The target was a GAF domain-containing protein from Actinomycetota, possibly represented here by just one of its domains. The binder was a nanobody (VHH) of 122 residues.

Target sequence: MSTHALDALERIVDEDGGADDVLRSVVQRLVEEPEIAWAGIAFLEQGALALGPRAGTADKSRRLRTPVDFQGRSVGELWVDGRADGAFLEHVALLISAHVLIGWDTRGEYWDAS

Starting nanobody: QVQLVESGGGSAQPGGSLRLSCAVSGSIDLIVSMGWFRQAPGKQRELVARIRFDTGRTNYADSVKGRFTISRDNGWNTVYLQSNSLKPEDSAVYYCNVRILNLRKRKFEGYWGQGTQVTVSS

Co-folded model of the target and the binder:
């Protein structure tokens, strides 16, 4: 994995727009890496993971799952099918954590005021 | 209300140095990144340097790499831009930018300083 991938992902997460569009661009960028066949982001909703944005060709036998935590709270998981360095995946998970917290459109409870 | 206070601009000779600072105050849930942009007359505002508070990673425009360094103050919401080996083409208004996550609104919000002039003699 190269610093080019992290630099590109940083530019994506800094884009204006909704969290779902940014996260779609993240998974699309991840599958441009030669050893990543598929990437997805799962949101933690009421104790269960719900797969949201995804790209590429899935191969569950090669699935790497990285927790996405925001300030010590589990908010989802980053899923990658293929090969990737664990430190890279942990960096990506940290980078997207705020977008995962504020949610995919189908997770409306993150947008309701208490 | 989020307020940015920029300082440190002014005039320099070619090859000289300036240190810009930007302090953020107000009701802030979480700073995601801070950085510096610049705009010369007749040109678009361009990124100069950014530091991410979540990862600690920095990013620089190619035109300033090796000459400018962005850093943050521990325990405070302040960033500095140490601008060395200044060139006339670095002359511009420099704007501090902060990107925050507003937890109540569940949105990212960006805020800009009023700008500080940097002028490098030709």
């Amino acid at each position: 994995m190269s610093t080019h991938a992290l630099d590109a992902l940083e530019r994506i997460v800094d884009e204006d727009g909704g969290a779902d569009d940014v996260l779609r661009s993240v998974v699309q960028r991840l599958v441009e890496e030669p050893e990543i066949a598929w990437a997805g982001i799962a949101f933690l909703e009421q104790g269960a993971l719900a797969l949201g944005p995804r790209a590429g060709t899935a191969d569950k036998s090669r699935r790497l799952r990285t927790p996405v935590d925001f300030q010590g709270r589990s908010v989802g998981e980053l899923w990658v099918d293929g090969r990737a360095d664990g430190a890279f995946l942990e960096h990506v998970a940290l980078l997207i954590s705020a977008h995962v917290l504020i949610g995919w459109d189908t997770r409306g409870e993150y947008w309701d005021a208490s | 209300q989020v307020q940015l206070v920029e300082s440190g601009g002014g005039s320099a000779q070619p090859g000289g140095s300036l240190r810009l600072s930007c302090a953020v105050s107000g009701s802030i849930d979480l700073i995601v990144s801070m950085g510096w942009f610049r705009q010369a007359p007749g040109k678009q505002r361009e990124l100069v340097a950014r530091i991410r508070f979540d990862t600690g990673r920095t990013n620089y425009a190619d035109s300033v790499k090796g000459r400018f360094t962005i850093s943050r103050d521990n325990g405070w919401n302040t960033v500095y831009l140490q601008s060395n080996s200044l060139k006339p083409e670095d002359s511009a208004v420099y704007y501090c930018n902060v990107r925050i996550l507003n937890l109540r609104k569940r949105k990212f919000e960006g805020y800009w300083g009023q700008g500080t002039q940097v002028t490098v003699s030709s």

The site was mostly helical. On the target, it joined an acidic stretch (D7, E10, D14, E15) to a largely hydrophobic surface (L94, L95, A98, L101, I102), with F70 contributed by a strand. Residues are numbered sequentially along each chain, without an antibody scheme. All structures and binding outcomes here were computed, and none was measured. Each candidate was built on and compared with the working design, the best one up to that point.

## Candidate 1: F108S

In CDR3, F108 rested against the target's A98, H99 and I102. With serine there, the nanobody was expected to be a weaker binder, and the starting design stayed. No reliable bound arrangement emerged, suggesting that a small polar side chain could not replace the ring on this patch.

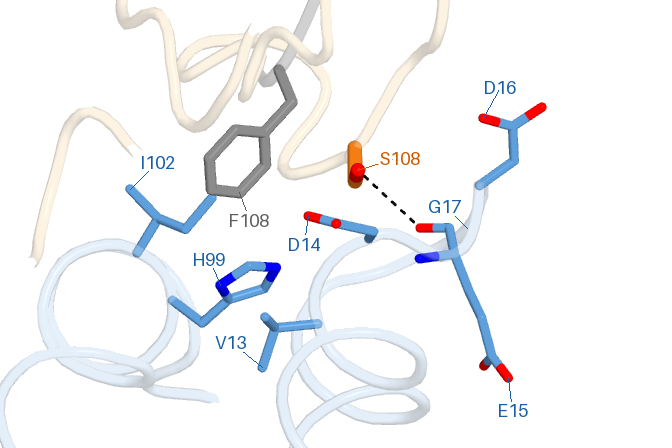
F108S near target H99 and I102, with the old side chain in gray, the new one in orange and target residues in blue. Only one of the repeated predictions is pictured each time, with dashes for its possible hydrogen bonds; some don't hold up in repeat predictions, and the text doesn't count them.

## Candidate 2: D54T

D54, in CDR2, grazed the target's L94 and L95. The threonine version was expected to be a stronger binder and became the working design. T54 only brushed target F70, L94 and S97. Elsewhere, binder R99 gained a hydrogen bond to the backbone of target E15, while binder L101 left F70. Removing a charge beside leucines may have helped.

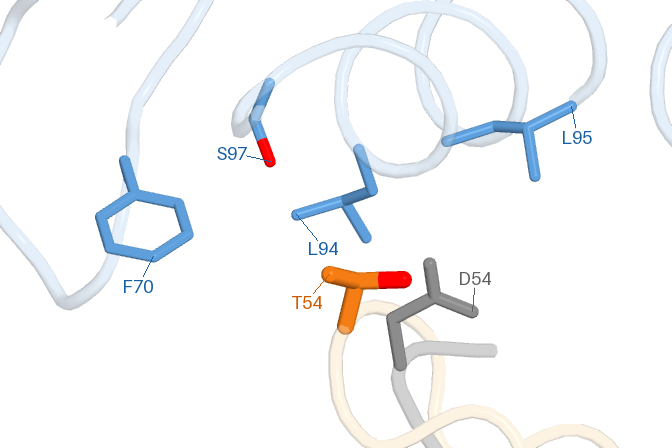
D54T with target F70, L94, L95 and S97.

## Candidate 3: L103I

The binder's L103, in CDR3, made only glancing contact with target L101. Isoleucine left the expected binding about the same and was not kept. I103 had no stable partner. Binder L101 regained target F70, and binder R99 lost its bond to the E15 backbone. Position 103 seemed too peripheral for the swap to matter.

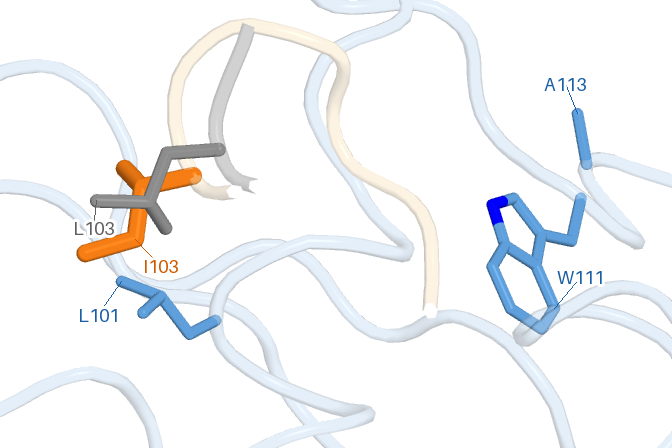
L103I with target L101, W111 and A113.

## Candidate 4: T54V

T54 lay lightly against target F70, L94 and S97. Valine gave what was expected to be a weaker binder, so threonine stayed. V54 did pack against L94, but the contacts did not explain the decline. The two side chains are similar in shape, so threonine's hydroxyl may have suited this spot better than a methyl group.

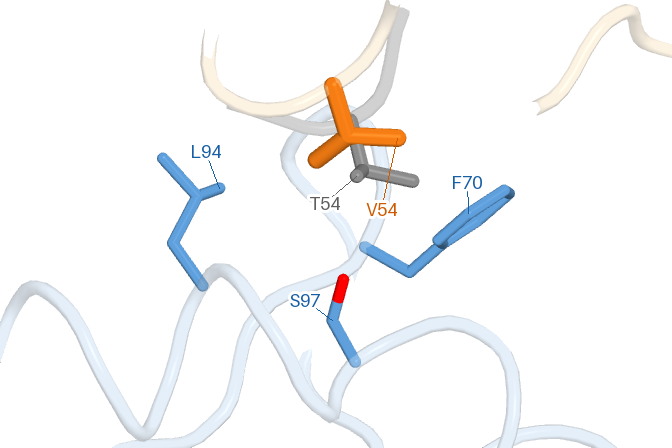
T54V with target F70, L94 and S97.

## Candidate 5: L30F

In CDR1, L30 leaned on the target's F70. Phenylalanine was expected to make a stronger binder, and the mutation joined D54T in the working design. F30 reached both F70 and Q71. Binder L101 also returned to F70, although binder R106 lost a hydrogen bond to the backbone of target L101. The ring may have fitted F70 better than leucine had.

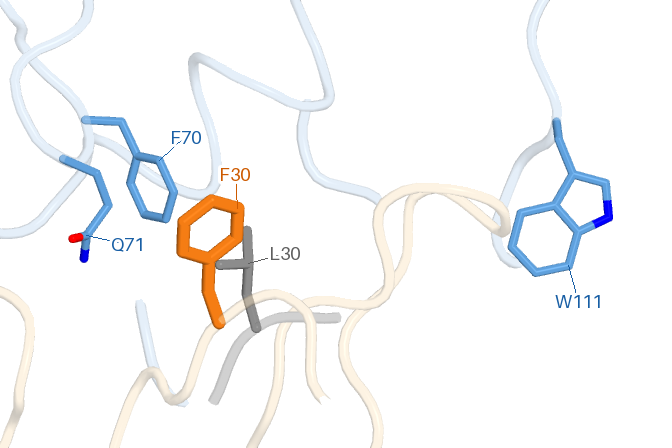
L30F with target F70, Q71 and W111.

## Candidate 6: R52W

R52, in CDR2, formed salt bridges with target E10 and D14. Expected binding was little changed with tryptophan, and arginine was retained. W52 lay across E10, V13, D14 and L95. Binder R99 gained a bond to the D14 backbone and binder L101 reached target A98, while binder T55 lost target H91. Broader packing apparently just offset the lost charge pairs.

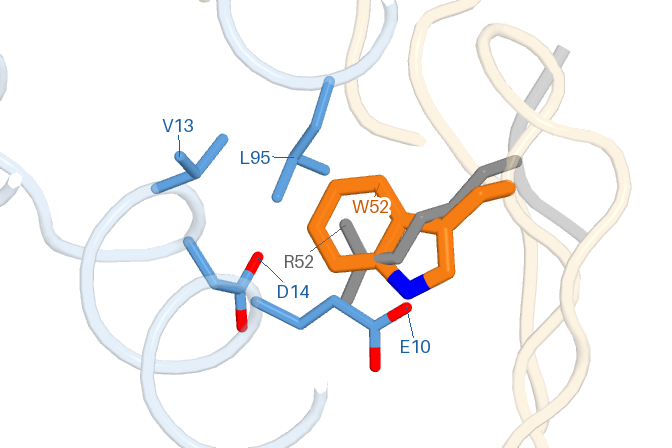
R52W with target E10, V13, D14 and L95.

## Candidate 7: R99N

R99, in CDR3, paired with target D14 and hydrogen-bonded to the backbone of V13. The asparagine candidate was expected to be a weaker binder and was set aside. N99 held no lasting contact, and binder R52 lost its salt bridge to target E10. Asparagine probably lacked both the reach and the charge for this acidic stretch.

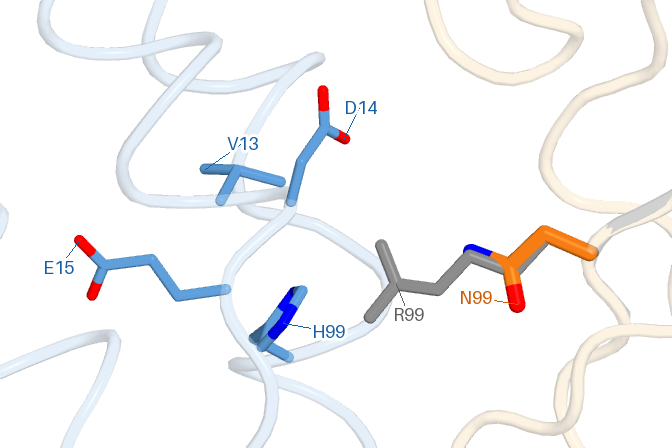
R99N with target V13, D14, E15 and H99.

## Candidate 8: T54Y

T54 now skimmed target F70, L94, L95 and S97. With tyrosine, a much weaker binder was expected, and the working design stood. Y54 packed against F70 and A98, but the neighbouring binder residue T55 lost target L95. The large ring may have made its own contacts at the cost of displacing CDR2.

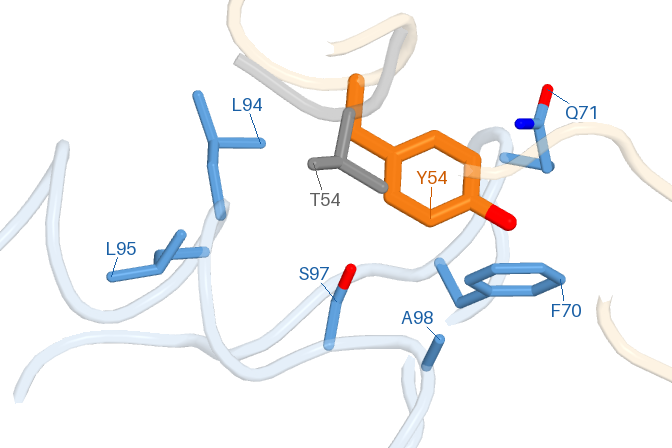
T54Y with target F70, L94, L95 and A98.

## Candidate 9: N59K

N59, in CDR2, hydrogen-bonded to the target's E10. The lysine candidate was expected to bind about as well and was not adopted. K59 found no steady partner, and binder R52 lost its salt bridge to E10. A positive charge near an acid evidently did not guarantee a new pair, and the contacts left unclear why the losses cost so little.

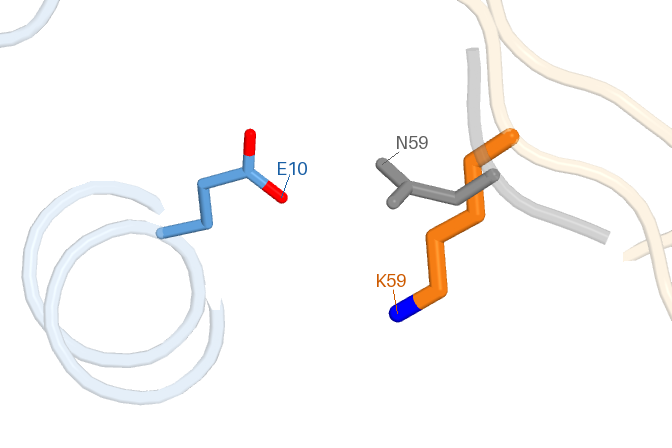
N59K with target E10.

## Candidate 10: S33Y

S33, in CDR1, had no consistent contact with the target. Tyrosine yielded what was expected to be a stronger binder, and it entered the working design. Y33 packed against target D14. Binder R99 shifted its backbone hydrogen bond from V13 to D14, and binder L101 gained target A98. The longer side chain probably bridged a gap that serine had left open.

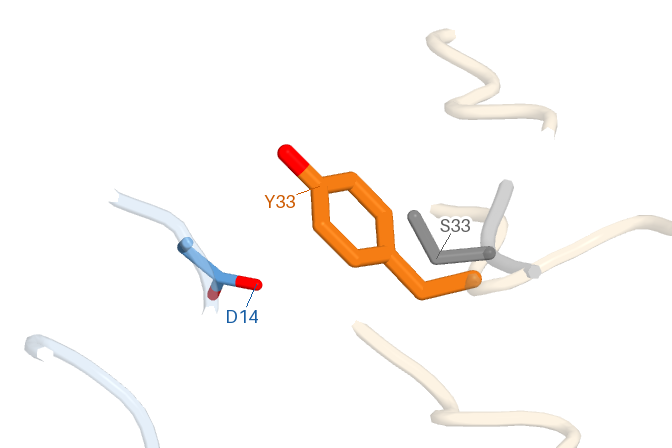
S33Y with target D14.

## Candidate 11: L103F

Binder L103 still only grazed target L101. Phenylalanine made no appreciable difference to expected binding, so leucine remained. F103 touched target F70, L101, W111 and A113, yet this wider footprint brought no benefit. As with isoleucine, the position seemed indifferent to which hydrophobic residue it held.

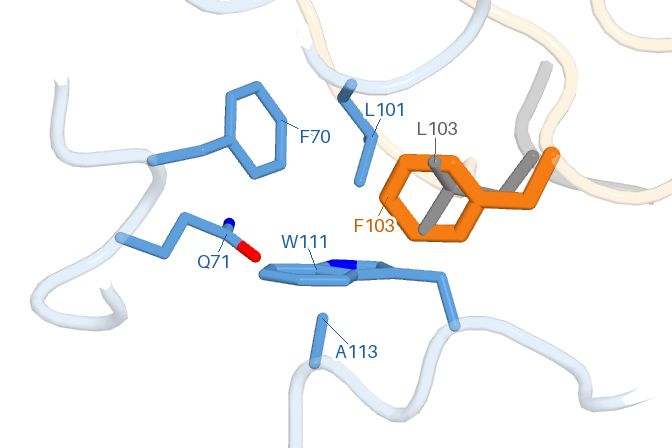
L103F with target F70, L101, W111 and A113.

## Candidate 12: F30D

F30 sat against the target's F70 and Q71. The aspartate version was expected to be a far weaker binder and was dropped. D30 still touched F70 and hydrogen-bonded to Q71. Binder L103 settled on target L101, but binder Y33 lost D14. Placing a carboxylate against an aromatic ring probably cost more in lost hydration than the hydrogen bond returned.

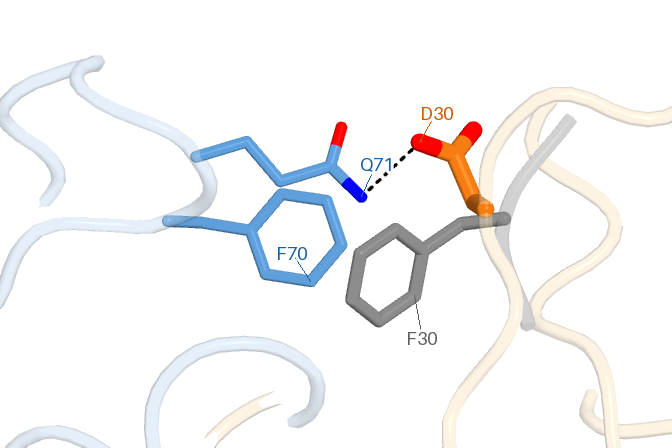
F30D with target F70 and Q71.

## Candidate 13: N59Q

In this working design, N59 only brushed target D7 and E10. Glutamine was expected to give a weaker binder and was not carried forward. Q59 stayed faintly in touch with E10, while binder R57 lost target L6 and binder L101 lost A98. Those losses may have mattered, but length alone was no explanation, since lysine had been tolerated.

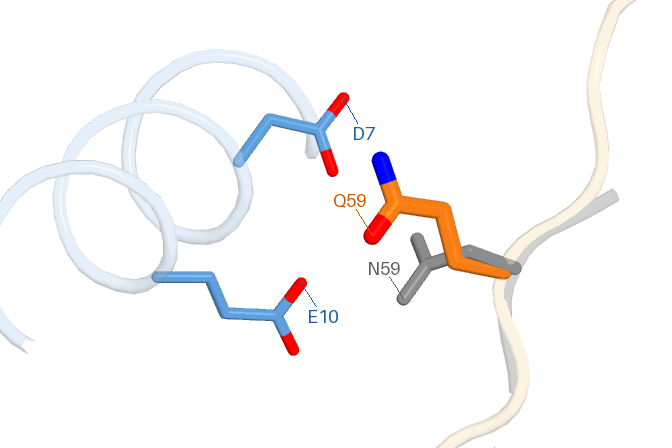
N59Q with target D7 and E10.

## Candidate 14: F108R

F108 still covered target A98, H99 and I102. A much weaker binder was expected from arginine, and phenylalanine was kept. As with serine, the complex could not be modelled with confidence. Together, the two mutations suggested that this patch needed a hydrophobic partner, which a large charged residue could not supply.

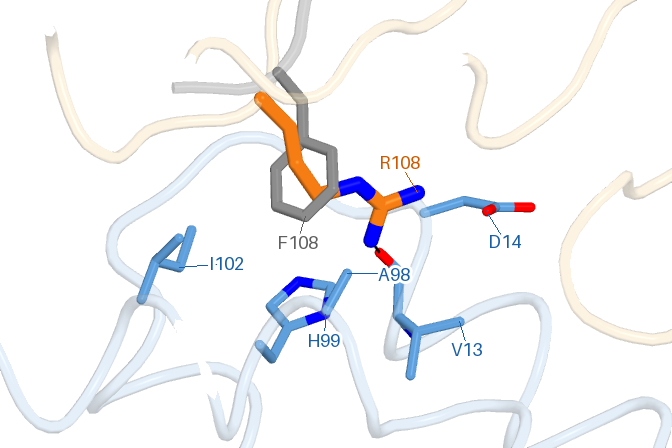
F108R with target A98, H99 and I102.

## Candidate 15: T55V

T55, in CDR2, nestled against target H91, L94 and L95. The valine candidate was expected to be a much weaker binder, leaving the working design unchanged. V55 kept H91 and L94 but lost L95, and binder R106 regained its bond to the backbone of target L101. These shifts hardly explained so large a drop, though the hydroxyl may have helped shape the loop.

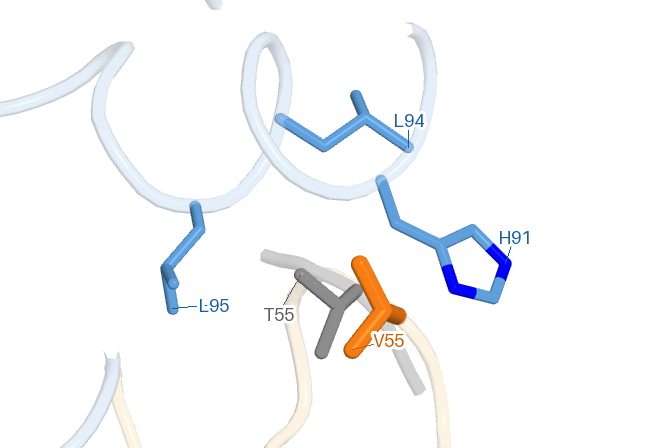
T55V with target H91, L94 and L95.

## Candidate 16: T54L

T54 was in marginal contact with target L94, L95 and S97. With leucine, expected binding stayed roughly level, and threonine was retained. L54 packed against F70, while binder Y33, R52 and L101 lost target D14, L95 and A98, respectively. The gain and losses may have cancelled. Since leucine was tolerated and valine was not, neither size nor the hydroxyl alone explained this position.

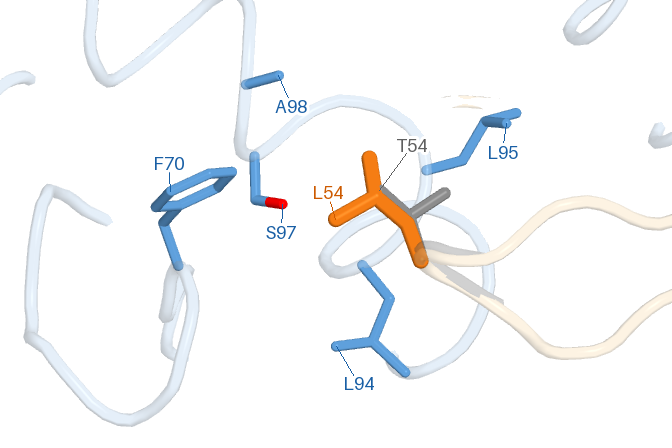
T54L with target F70, L94, L95 and A98.

## Candidate 17: R52W

The mutation from candidate 6 returned, now with Y33 in the binder. R52 packed against target E10 and L95 and formed salt bridges with E10 and D14. This time the result was expected to be a stronger binder, and it became the working design. W52 covered E10, V13 and L95. Binder Y33 gained a hydrogen bond to D14, and binder R99 added bonds to the V13 and E15 backbones, although binder R57 no longer packed against E10. S33Y was the only difference between the two backgrounds, so tyrosine may have made up for arginine's departure from D14.

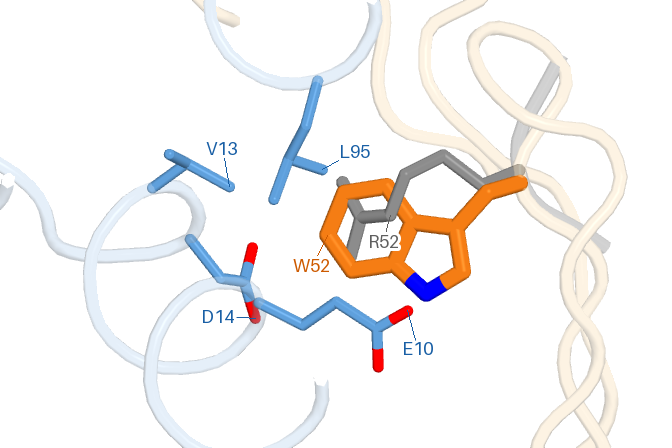
R52W with target E10, V13, D14 and L95.

## Candidate 18: F30A

F30 again lay against target F70 and Q71. Alanine was expected to bind about equally well and was not taken up. A30 kept F70 but not Q71. Binder L103 packed against target L101, and binder R106 lost a bond to the I102 backbone. The ring thus seemed dispensable in this background. The contacts did not explain why alanine matched phenylalanine when leucine had earlier fallen short.

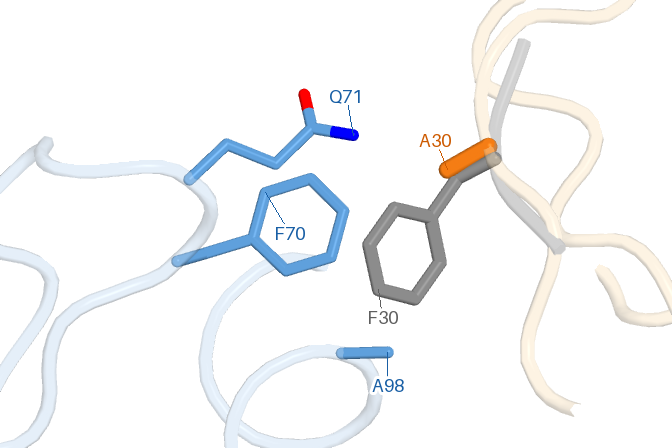
F30A with target F70, Q71 and A98.

## The final design

The best design overall was candidate 17, carrying L30F/S33Y/R52W/D54T. It was expected to be a much stronger binder than the starting nanobody, and its interface was modelled with confidence.

Final nanobody: QVQLVESGGGSAQPGGSLRLSCAVSGSIDFIVYMGWFRQAPGKQRELVARIWFTTGRTNYADSVKGRFTISRDNGWNTVYLQSNSLKPEDSAVYYCNVRILNLRKRKFEGYWGQGTQVTVSS

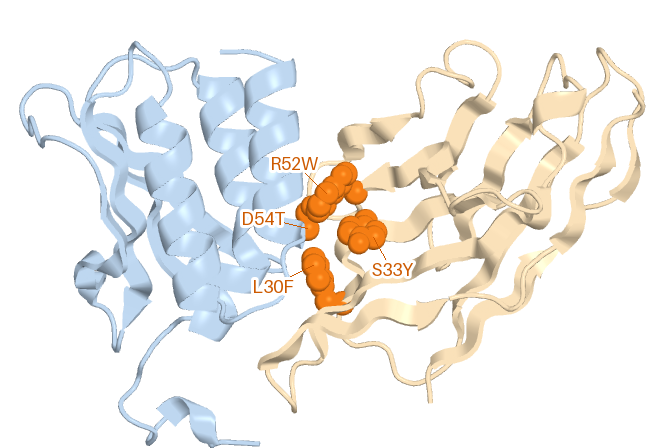
The final complex, with the target in pale blue, the binder in pale orange and side chains that differ from the start as orange spheres.

## What the predictions favored

At the target's acidic stretch, the predictions favored long, positively charged binder residues supported by aromatics. R99 paired with target D14 and bonded to the backbone of V13, D14 and E15. R50 and R57 also formed salt bridges, though neither was varied. Y33 engaged D14, and W52 improved on arginine only once Y33 was present.

On the hydrophobic surface, they favored binder F108 against target A98, H99 and I102, and binder T55 against H91, L94 and L95. Beside target F70, binder position 30 did best with phenylalanine, later matched by alanine. Position 54 suited threonine or leucine, while extra contacts at 103 brought nothing.

The choices to avoid in the binder were serine or arginine at 108, asparagine at 99, aspartate at 30 or 54, valine at 54 or 55, tyrosine at 54 and glutamine at 59.